# Mutational Study of a Nanobody Designed Against the Ferric Uptake Regulation Protein

The target was the bacterial ferric uptake regulation protein.

Target sequence: MDPINKFRAYIKAQGLRKTPERETIIEEIFSIHDHFDVDELFLRLRNKKKRISKASLYRTIPLLIESGLIREVYFEDGHLHYEPIYGHKHHCHLRCTTCGKIIEFTDDAALKVQERISKKYGFVATAHRFELIGYCPKCAQRDGVQKKQQLYKENTEKKKQDANDEHEKRP

Starting nanobody, numbered sequentially along the chain: QVQLQESGGGLVQPGGSLRLSCAASGFFGSIRFARWYRQAPGEEREFVAFIRFYENFTNYADSVKGRFTISRDNGKNTLYLQMNSLKPEDTAVYFCVAYGSGPTASWGQGTQVTVSS

A model of the two together, with the target as the first chain:
Amino acid sequence: MDPINKFRAYIKAQGLRKTPERETIIEEIFSIHDHFDVDELFLRLRNKKKRISKASLYRTIPLLIESGLIREVYFEDGHLHYEPIYGHKHHCHLRCTTCGKIIEFTDDAALKVQERISKKYGFVATAHRFELIGYCPKCAQRDGVQKKQQLYKENTEKKKQDANDEHEKRP
Amino acid sequence: QVQLQESGGGLVQPGGSLRLSCAASGFFGSIRFARWYRQAPGEEREFVAFIRFYENFTNYADSVKGRFTISRDNGKNTLYLQMNSLKPEDTAVYFCVAYGSGPTASWGQGTQVTVSS
């Protein structure tokens, strides 16, 4: 996946001038595996000694949205975030809360559930993210992990009971 | 949703140190990144420190760089702000905020830090 080549094709198709500044912004954005806001992006670029103004970031973001590289994510506190969407493979992640290890996997059953639910509600999905949060095998040996798993199971059982009370239909 | 509670504020002399804590209840592992902000009376809220949980990336406002350190302790479900070489200009209410995968940020209620002789 090469988001820079996608952006270059978009810029060429629109008759716009490419700039090295915009390509630097894209490289930094796609090094982030999650949503971000302009303040974080600015600070990351400053930390790497890239002299790119906030104004340049705000001018570039609409082009990245129009080209399909990122999308807006609205937060209730009024903070506007963005996330990379180009080159999304429908990857499933296991994320360790202690050491930050990410284990990627692909599962056909997970994709089929997403397709089935999208059809059920007439939803046009343009992206997805599936992630389990917990502990990798090394970090799972630490004290207190079983207690945290117990709380997770209790919360999941409560949500199942609430869903059954709503009498969801199955085709 | 994560609930946050700050503590560790207080009165300190110039040049002193404080350690602010931001205890998280709920799903601490769902936090993707967090910030400390501060707000002095009559002023707008000011960015202080940033941490992204999965890559050890941190960043700071220029006014506190080299004096403040943001960190986390996953065993205690707590974010910290270590504040050294405190100045009267650091006097403010300090807030932590955490961002997960969903659209809602979680804010603490704030803890007062006062730097005066």
């Amino acid at each position: 996946m090469d988001p820079i080549n996608k952006f270059r094709a978009y810029i060429k198709a629109q008759g716009l001038r490419k700039t090295p500044e915009r390509e630097t912004i894209i490289e930094e954005i796609f090094s982030i595996h999650d949503h971000f806001d302009v303040d974080e992006l600015f600070l990351r670029l400053r930390n790497k000694k890239k002299r790119i103004s906030k104004a340049s970031l705000y001018r570039t973001i609409p082009l990245l949205i129009e080209s399909g590289l990122i999308r807006e994510v609205y937060f209730e506190d009024g903070h506007l975030h963005y996330e990379p969407i180009y080159g999304h493979k429908h990857h499933c992640h296991l994320r360790c809360t202690t050491c930050g290890k990410i284990i990627e996997f692909t599962d056909d059953a997970a994709l089929k559930v997403q397709e089935r639910i999208s059809k059920k509600y007439g939803f046009v999905a343009t992206a997805h993210r599936f992630e389990l949060i917990g502990y990798c095998p090394k970090c799972a040996q630490r004290d207190g992990v079983q207690k945290k798993q117990q709380l997770y199971k209790e919360n999941t059982e409560k949500k199942k009971q609430d869903a059954n009370d709503e009498h969801e239909k199955r085709p | 949703q994560v609930q946050l509670q700050e503590s560790g504020g207080g009165l300190v002399q110039p040049g002193g140190s404080l350690r602010l804590s931001c205890a998280a209840s709920g799903f601490f592992g769902s936090i993707r990144f967090a910030r400390w902000y501060r707000q002095a009376p009559g002023e707008e809220r000011e960015f202080v420190a940033f941490i992204r949980f999965y890559e050890n990336f941190t960043n700071y406002a220029d006014s506190v760089k080299g004096r403040f350190t943001i960190s986390r302790d996953n065993g205690k479900n707590t974010l910290y702000l270590q504040m050294n070489s405190l100045k009267p200009e650091d006097t403010a209410v300090y807030f932590c905020v955490a961002y997960g995968s969903g659209p809602t940020a979680s804010w603490g209620q704030g803890t007062q830090v006062t730097v005066s002789s």

All structures and binding outcomes described here were computed from models of the complex, and none was measured.

## 1. R52→Y, F57→I and T104→V

The first design combined R52→Y and F57→I in the binder's CDR2 with T104→V in CDR3. The starting nanobody had no reliable placement on the target, so the original residues had no assignable contacts. For this variant, predicted affinity declined. It too lacked a dependable pose, leaving the decline unexplained, and the starting sequence remained the current lead.

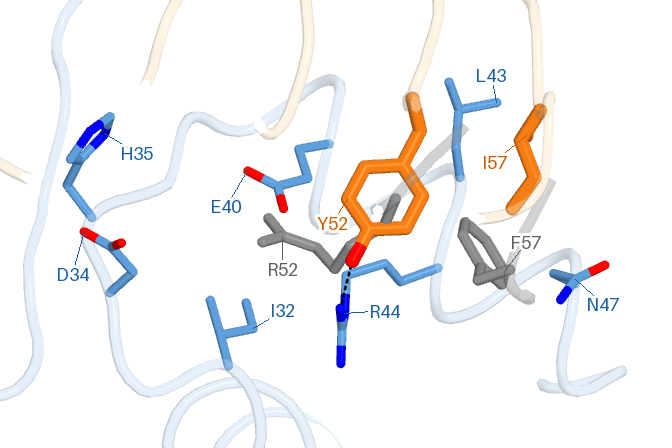
R52→Y and F57→I with target D34, H35, E40, L43 and R44; old side chains are gray, new ones orange and target residues blue. In every panel, a dashed line is a polar contact in that particular model; the text follows the consensus of the predictions, so the two can differ.

## 2. R32→N and F57→I

R32→N removed a positive charge from CDR1, while F57→I again replaced an aromatic ring with a branched chain. Neither original residue had known partners. With these mutations, the target was predicted to be held more weakly. The placement stayed uncertain and offered no structural explanation, so the starting sequence was retained.

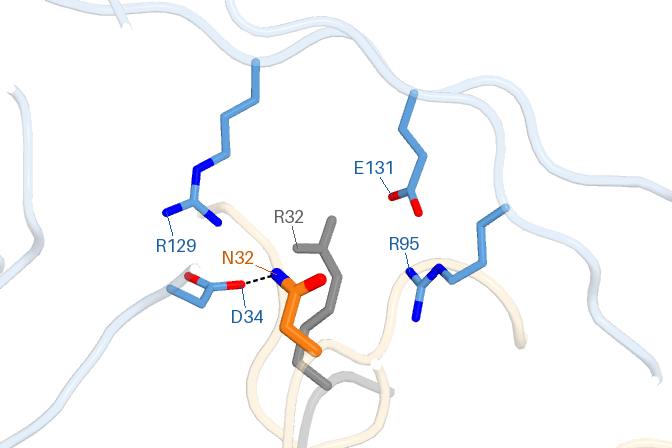
R32→N with target D34, R95, R129 and E131.

## 3. E55→D and Y99→F

E55→D shortened an acidic side chain in CDR2, and Y99→F removed a hydroxyl from CDR3, both at positions without established contacts. The pair produced tighter predicted binding and became the current lead.

A credible pose now emerged. Binder D55 formed a salt bridge with R44 on a target helix, and binder F99 packed against the target loop comprising F75, E76 and D77. The shorter acid may have positioned its charge better, or the ring may have fitted more easily without a hydroxyl that needed a polar partner. Their contributions could not be separated.

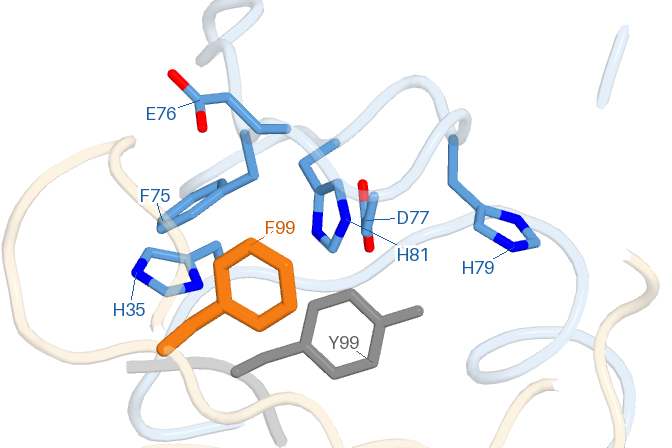
Y99→F with target F75, E76, D77 and neighbouring residues.

## 4. F28→Y and G102→E

F28→Y altered a CDR1 residue with no persistent target contact, and G102→E a CDR3 residue that grazed target F75. Predicted affinity fell sharply, and the design was discarded. No reliable pose remained. The sparse original contacts explained little, although glutamate could have restricted the loop or been repelled by the target's acidic E76 and D77.

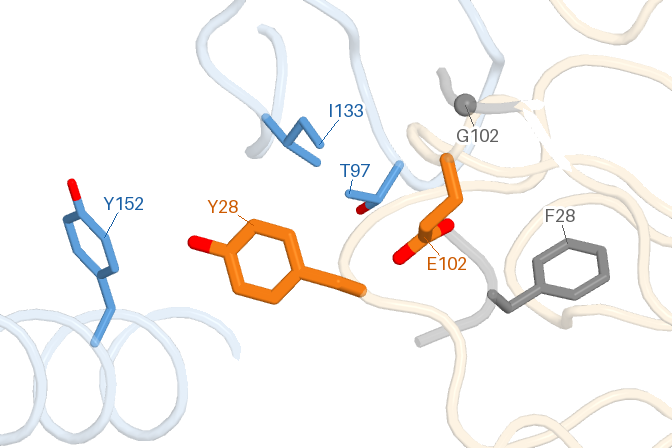
G102→E and F28→Y, overlaid on the earlier pose, with target T97, I133 and Y152.

## 5. F33→E, R35→K and P103→Y

This design carried F33→E and R35→K in CDR1 and P103→Y in CDR3. Binder F33 had packed against target H35, F75 and H81, while binder R35 had formed salt bridges with target D37 and D77 and a hydrogen bond with H79. Binder P103 had rested on target Y74 and shared a backbone hydrogen bond with E76.

The target was expected to be held far more weakly, and the lead stood. The model no longer settled on a pose. Plausibly, glutamate suited the aromatic pocket poorly, and lysine could not reproduce the way arginine's broad guanidinium group engaged several partners.

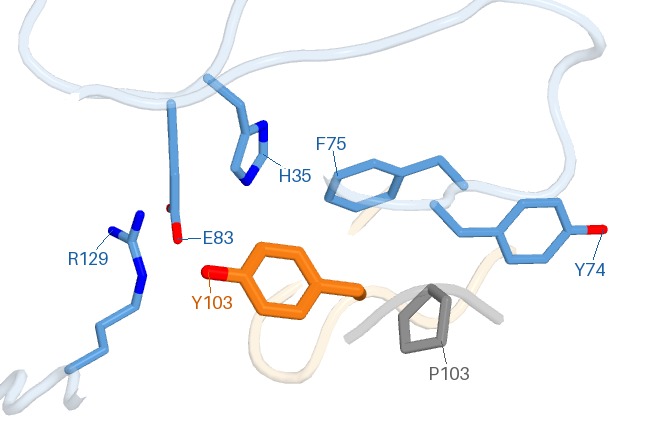
P103→Y, overlaid on the earlier pose, with target Y74, F75 and neighbouring residues.

## 6. F99→Y and A105→S

F99→Y and A105→S each added a hydroxyl to CDR3. Binder F99 had lain against target F75, E76 and D77, and binder A105 had brushed E76. The mutations produced much weaker predicted binding and were dropped. The pose became uncertain again, as in the earlier designs bearing Y99. This suggested that a hydroxyl at the ring's tip was unfavourable, although the serine may also have contributed.

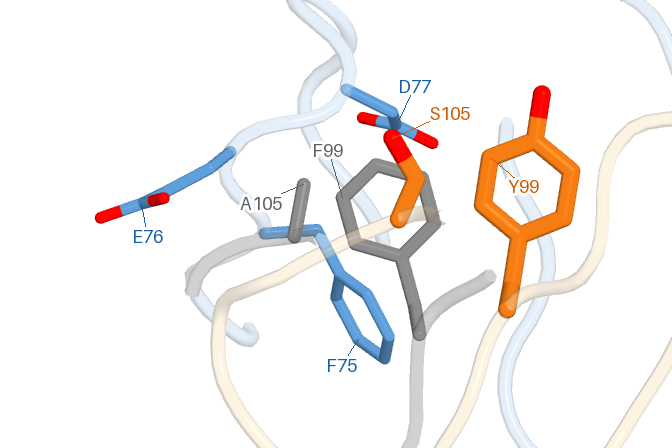
F99→Y and A105→S with target F75, E76 and D77.

## 7. G29→V and F50→W

G29→V enlarged a CDR1 residue that lightly contacted target R95 and T97, and F50→W enlarged a CDR2 ring that packed on target E40. Computed affinity dropped steeply, leaving the lead unchanged. No trustworthy placement was found, perhaps because tryptophan crowded the target helix or branched valine constrained the binder loop.

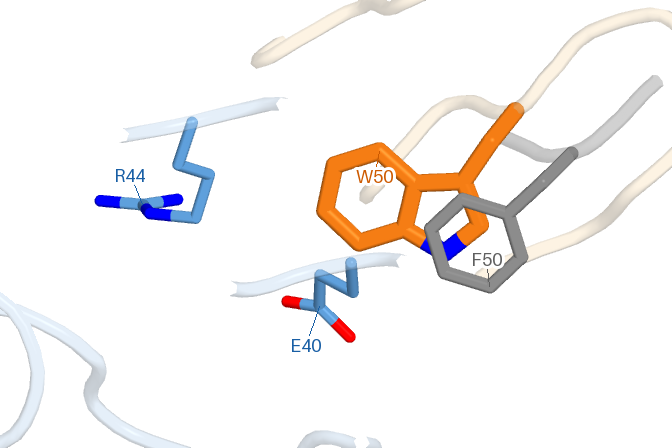
F50→W with target E40 and R44.

## 8. F28→P, S30→D and P103→S

F28→P and S30→D changed CDR1, where F28 had no stable partner and S30 only skimmed target I133. P103→S replaced the CDR3 proline that met target Y74 and E76. The target was predicted to be bound far more loosely, and the design was set aside. Without a defined pose the cause remained unclear, but moving proline in and out of loops could have changed their shapes.

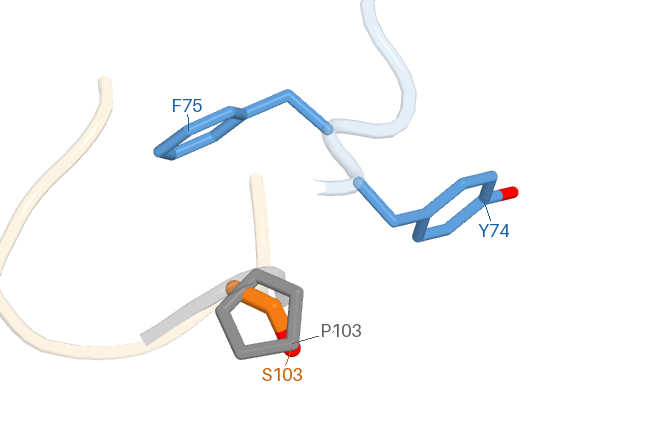
P103→S with target Y74 and F75.

## 9. R32→Y, F53→N and P103→A

R32→Y replaced a CDR1 arginine that formed salt bridges with target D34 and E131, despite lying near the positive R95 and R129. F53→N changed a CDR2 residue marginally touching target C99 and G100, and P103→A removed the proline ring beside target Y74. The result was much weaker modelled binding, so the lead was kept. The pose was unresolved. Losing the arginine's salt bridges may have cost more than was gained by relieving repulsion.

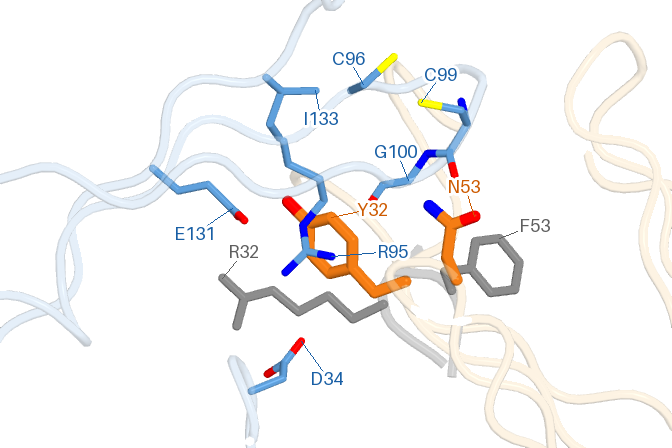
R32→Y and F53→N, overlaid on the earlier pose, with target D34, R95, C99, G100 and E131.

## 10. R32→T, Y54→F and A105→I

R32→T removed the same salt-bridging arginine, and A105→I added bulk beside target E76. Y54→F altered a CDR2 tyrosine that packed on target I32, H33, D34 and I102 and hydrogen-bonded to the H33 backbone. Predicted affinity declined severely, and the variant was not retained. It could not be placed reliably, possibly because both CDR1 and CDR2 had given up polar anchors.

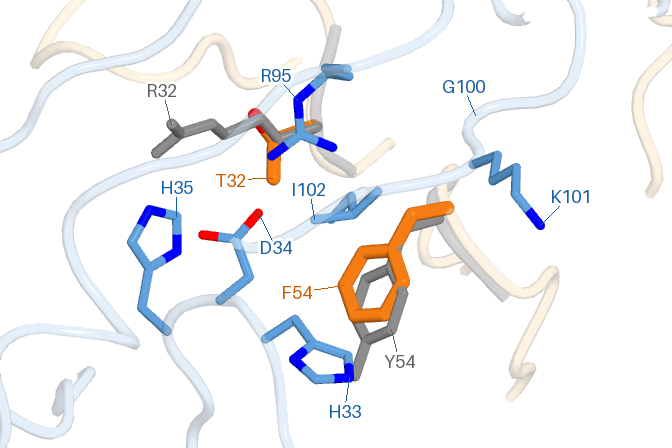
Y54→F and R32→T, overlaid on the earlier pose, with target H33, D34, H35 and I102.

## 11. F28→Y, G100→L and G102→N

F28→Y, at a position without lasting contacts, was combined with G100→L and G102→N, which replaced CDR3 glycines that grazed target F75. The predicted hold on the target was far weaker, and the lead was unchanged. No convincing pose survived, which such slight contacts did not explain. Design 4 had also altered binder F28 and G102, hinting that one of them supported loop conformation.

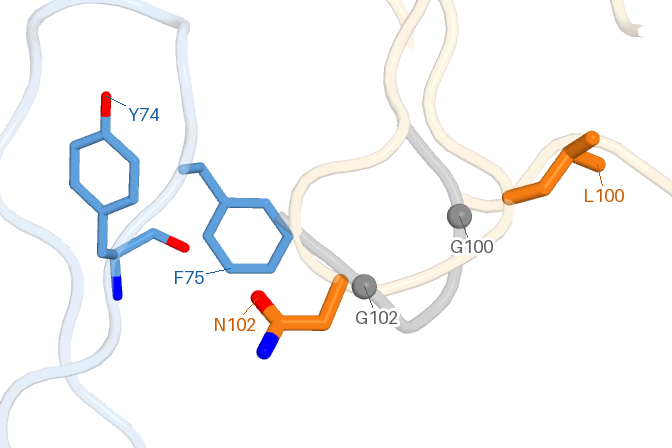
G102→N and G100→L, overlaid on the earlier pose, with target Y74 and F75.

## 12. R52→Q, F99→W and P103→G

R52→Q neutralised a CDR2 arginine that formed salt bridges with target D34 and E40 and bonded to the H35 backbone, but sat close to the positive R44. In CDR3, F99→W enlarged the ring against target F75, E76 and D77, and P103→G removed the proline against Y74. Together they produced much tighter predicted binding, and this design became the current lead.

Binder Q52 hydrogen-bonded to target E40 and the H35 backbone, presumably without the repulsion from R44. Binder W99 preserved the packing and added a hydrogen bond to the target E76 backbone, probably through its indole NH. Binder G103 gave up Y74 but kept its backbone bond to E76. Elsewhere, binder R32 gained packing on target F75, while binder N74 lost contact with target T98. No mutation could be credited individually.

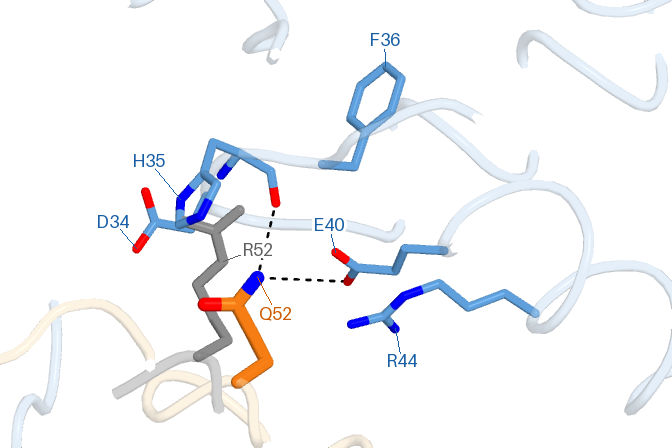
R52→Q with target D34, H35, F36, E40 and R44.

## 13. F50→R and G103→Q

F50→R replaced the CDR2 ring packed on target E40, and G103→Q the CDR3 glycine whose backbone bonded to target E76. Predicted affinity fell greatly, and design 12 remained the lead. The binder had no dependable orientation, although arginine might in principle have paired with E40. Since only proline and glycine had appeared at position 103 in well-defined complexes, backbone geometry may have mattered there.

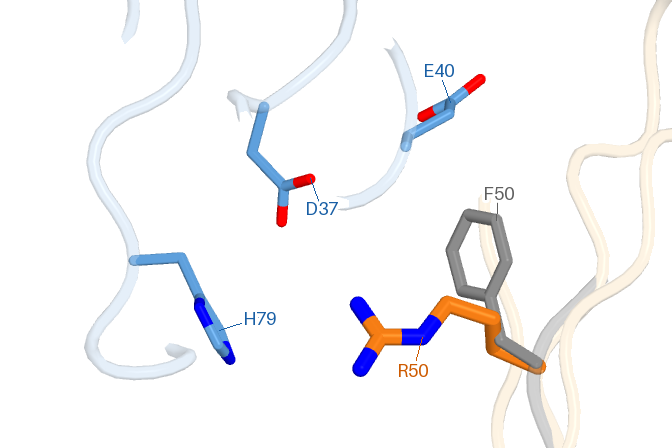
F50→R, overlaid on the earlier pose, with target D37, E40 and H79.

## 14. G29→R, R32→Y and F57→Y

G29→R changed a CDR1 glycine that brushed target T97 and I133. R32→Y replaced the arginine paired with target D34 and packed on F75 and R95, while F57→Y added a hydroxyl to the CDR2 ring lying on target E40, L43 and R44. The target was expected to be held much more weakly, and the mutations were rejected. The pose was lost, perhaps through removal of the D34 salt bridge or the new positive charge near target R95.

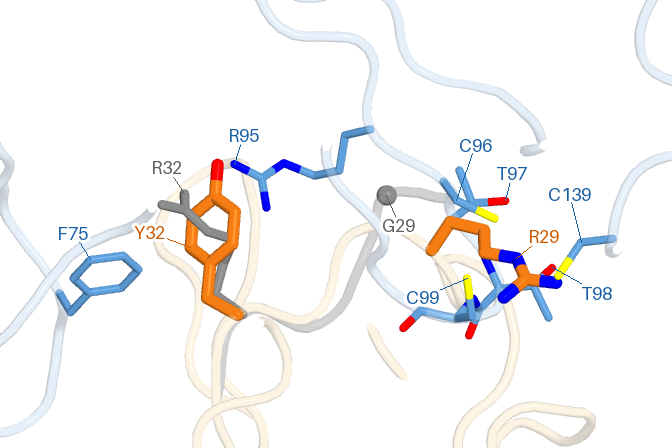
R32→Y and G29→R, overlaid on the earlier pose, with target F75, R95 and T97.

## 15. G29→S, N59→W and G100→L

G29→S in CDR1 and G100→L in CDR3 replaced glycines with only glancing contacts, the first with target T97 and I133, the second with F75. N59→W enlarged a CDR2 residue that packed on target L43. The combination produced tighter predicted binding and became the current lead.

Binder W59 covered target E40 as well as L43, whereas S29 only grazed target R95 and L100 only grazed F75. Binder Q52 lost its bond to the target H35 backbone. Broader packing on the helix was the likeliest benefit, although it was not isolated. Leucine's acceptance here suggested that it had not alone caused the decline in design 11.

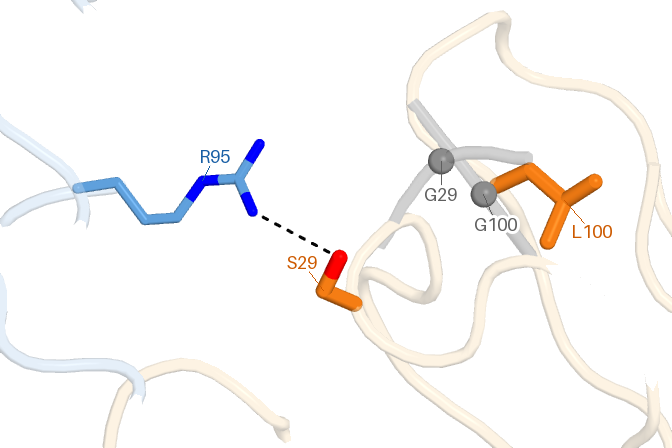
G29→S and G100→L, with the old binder overlaid on the new pose, and target R95.

## 16. R32→L, R35→F and D55→S

R32→L and R35→F in CDR1 and D55→S in CDR2 replaced charged residues. Binder R32 had formed a salt bridge with target D34, R35 with target D37 and D77, and D55 with target R44. Predicted affinity declined steeply, and the lead was retained. No secure pose remained, probably because neutral side chains could not replace this charge pairing.

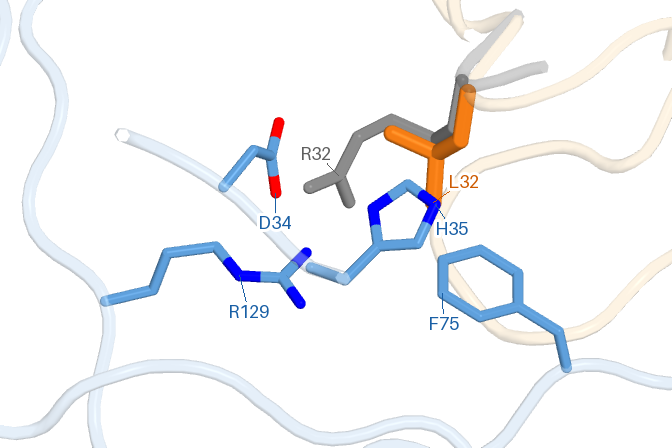
R32→L, overlaid on the earlier pose, with target D34, H35, F75 and R129.

## The resulting design and the target's preferences

Design 15 was the best overall, carrying G29→S, R52→Q, E55→D, N59→W, Y99→W, G100→L and P103→G. It was predicted to bind far better than the starting nanobody, although its interface was modelled with only moderate confidence.

Final sequence: QVQLQESGGGLVQPGGSLRLSCAASGFFSSIRFARWYRQAPGEEREFVAFIQFYDNFTWYADSVKGRFTISRDNGKNTLYLQMNSLKPEDTAVYFCVAWLSGGTASWGQGTQVTVSS

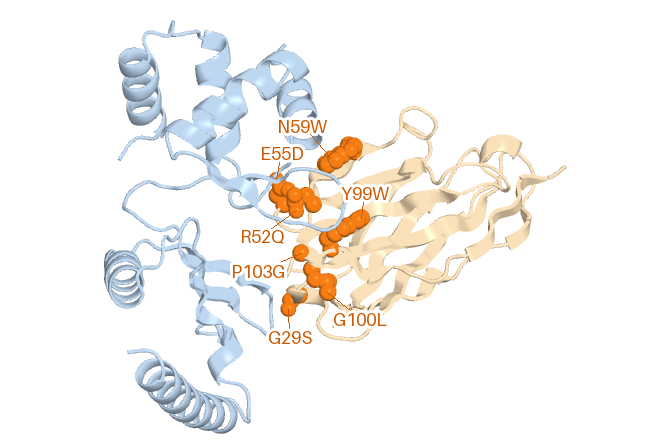
The final complex, with the target pale blue, the binder pale orange and side chains differing from the start as orange spheres.

The predictions favoured a binder that matched the target's charges locally. Arginines at binder positions 32 and 35 paired with target D34, D37 and D77, while aspartate at 55 paired with target R44. Neutral glutamine at 52 suited the mixed charges nearby, hydrogen-bonding to target H35 and E40.

Aromatic side chains supplied the packing. Binder F33 met target H35, F75 and H81, Y54 lay on target D34, and F57 and W59 covered the target helix around E40 and L43. CDR3 engaged the target loop from F75 to D77, preferably with tryptophan at 99, glycine at 103 and alanine at 105, each hydrogen-bonded to E76.

Because mutations were always combined, the cautions rested on recurring patterns. The predictions disfavoured replacing binder R32, R35, F50 or F57, altering F28 or G102 despite their sparse contacts, and placing tyrosine at 99, bulky residues at 29, or anything tested other than glycine or proline at 103.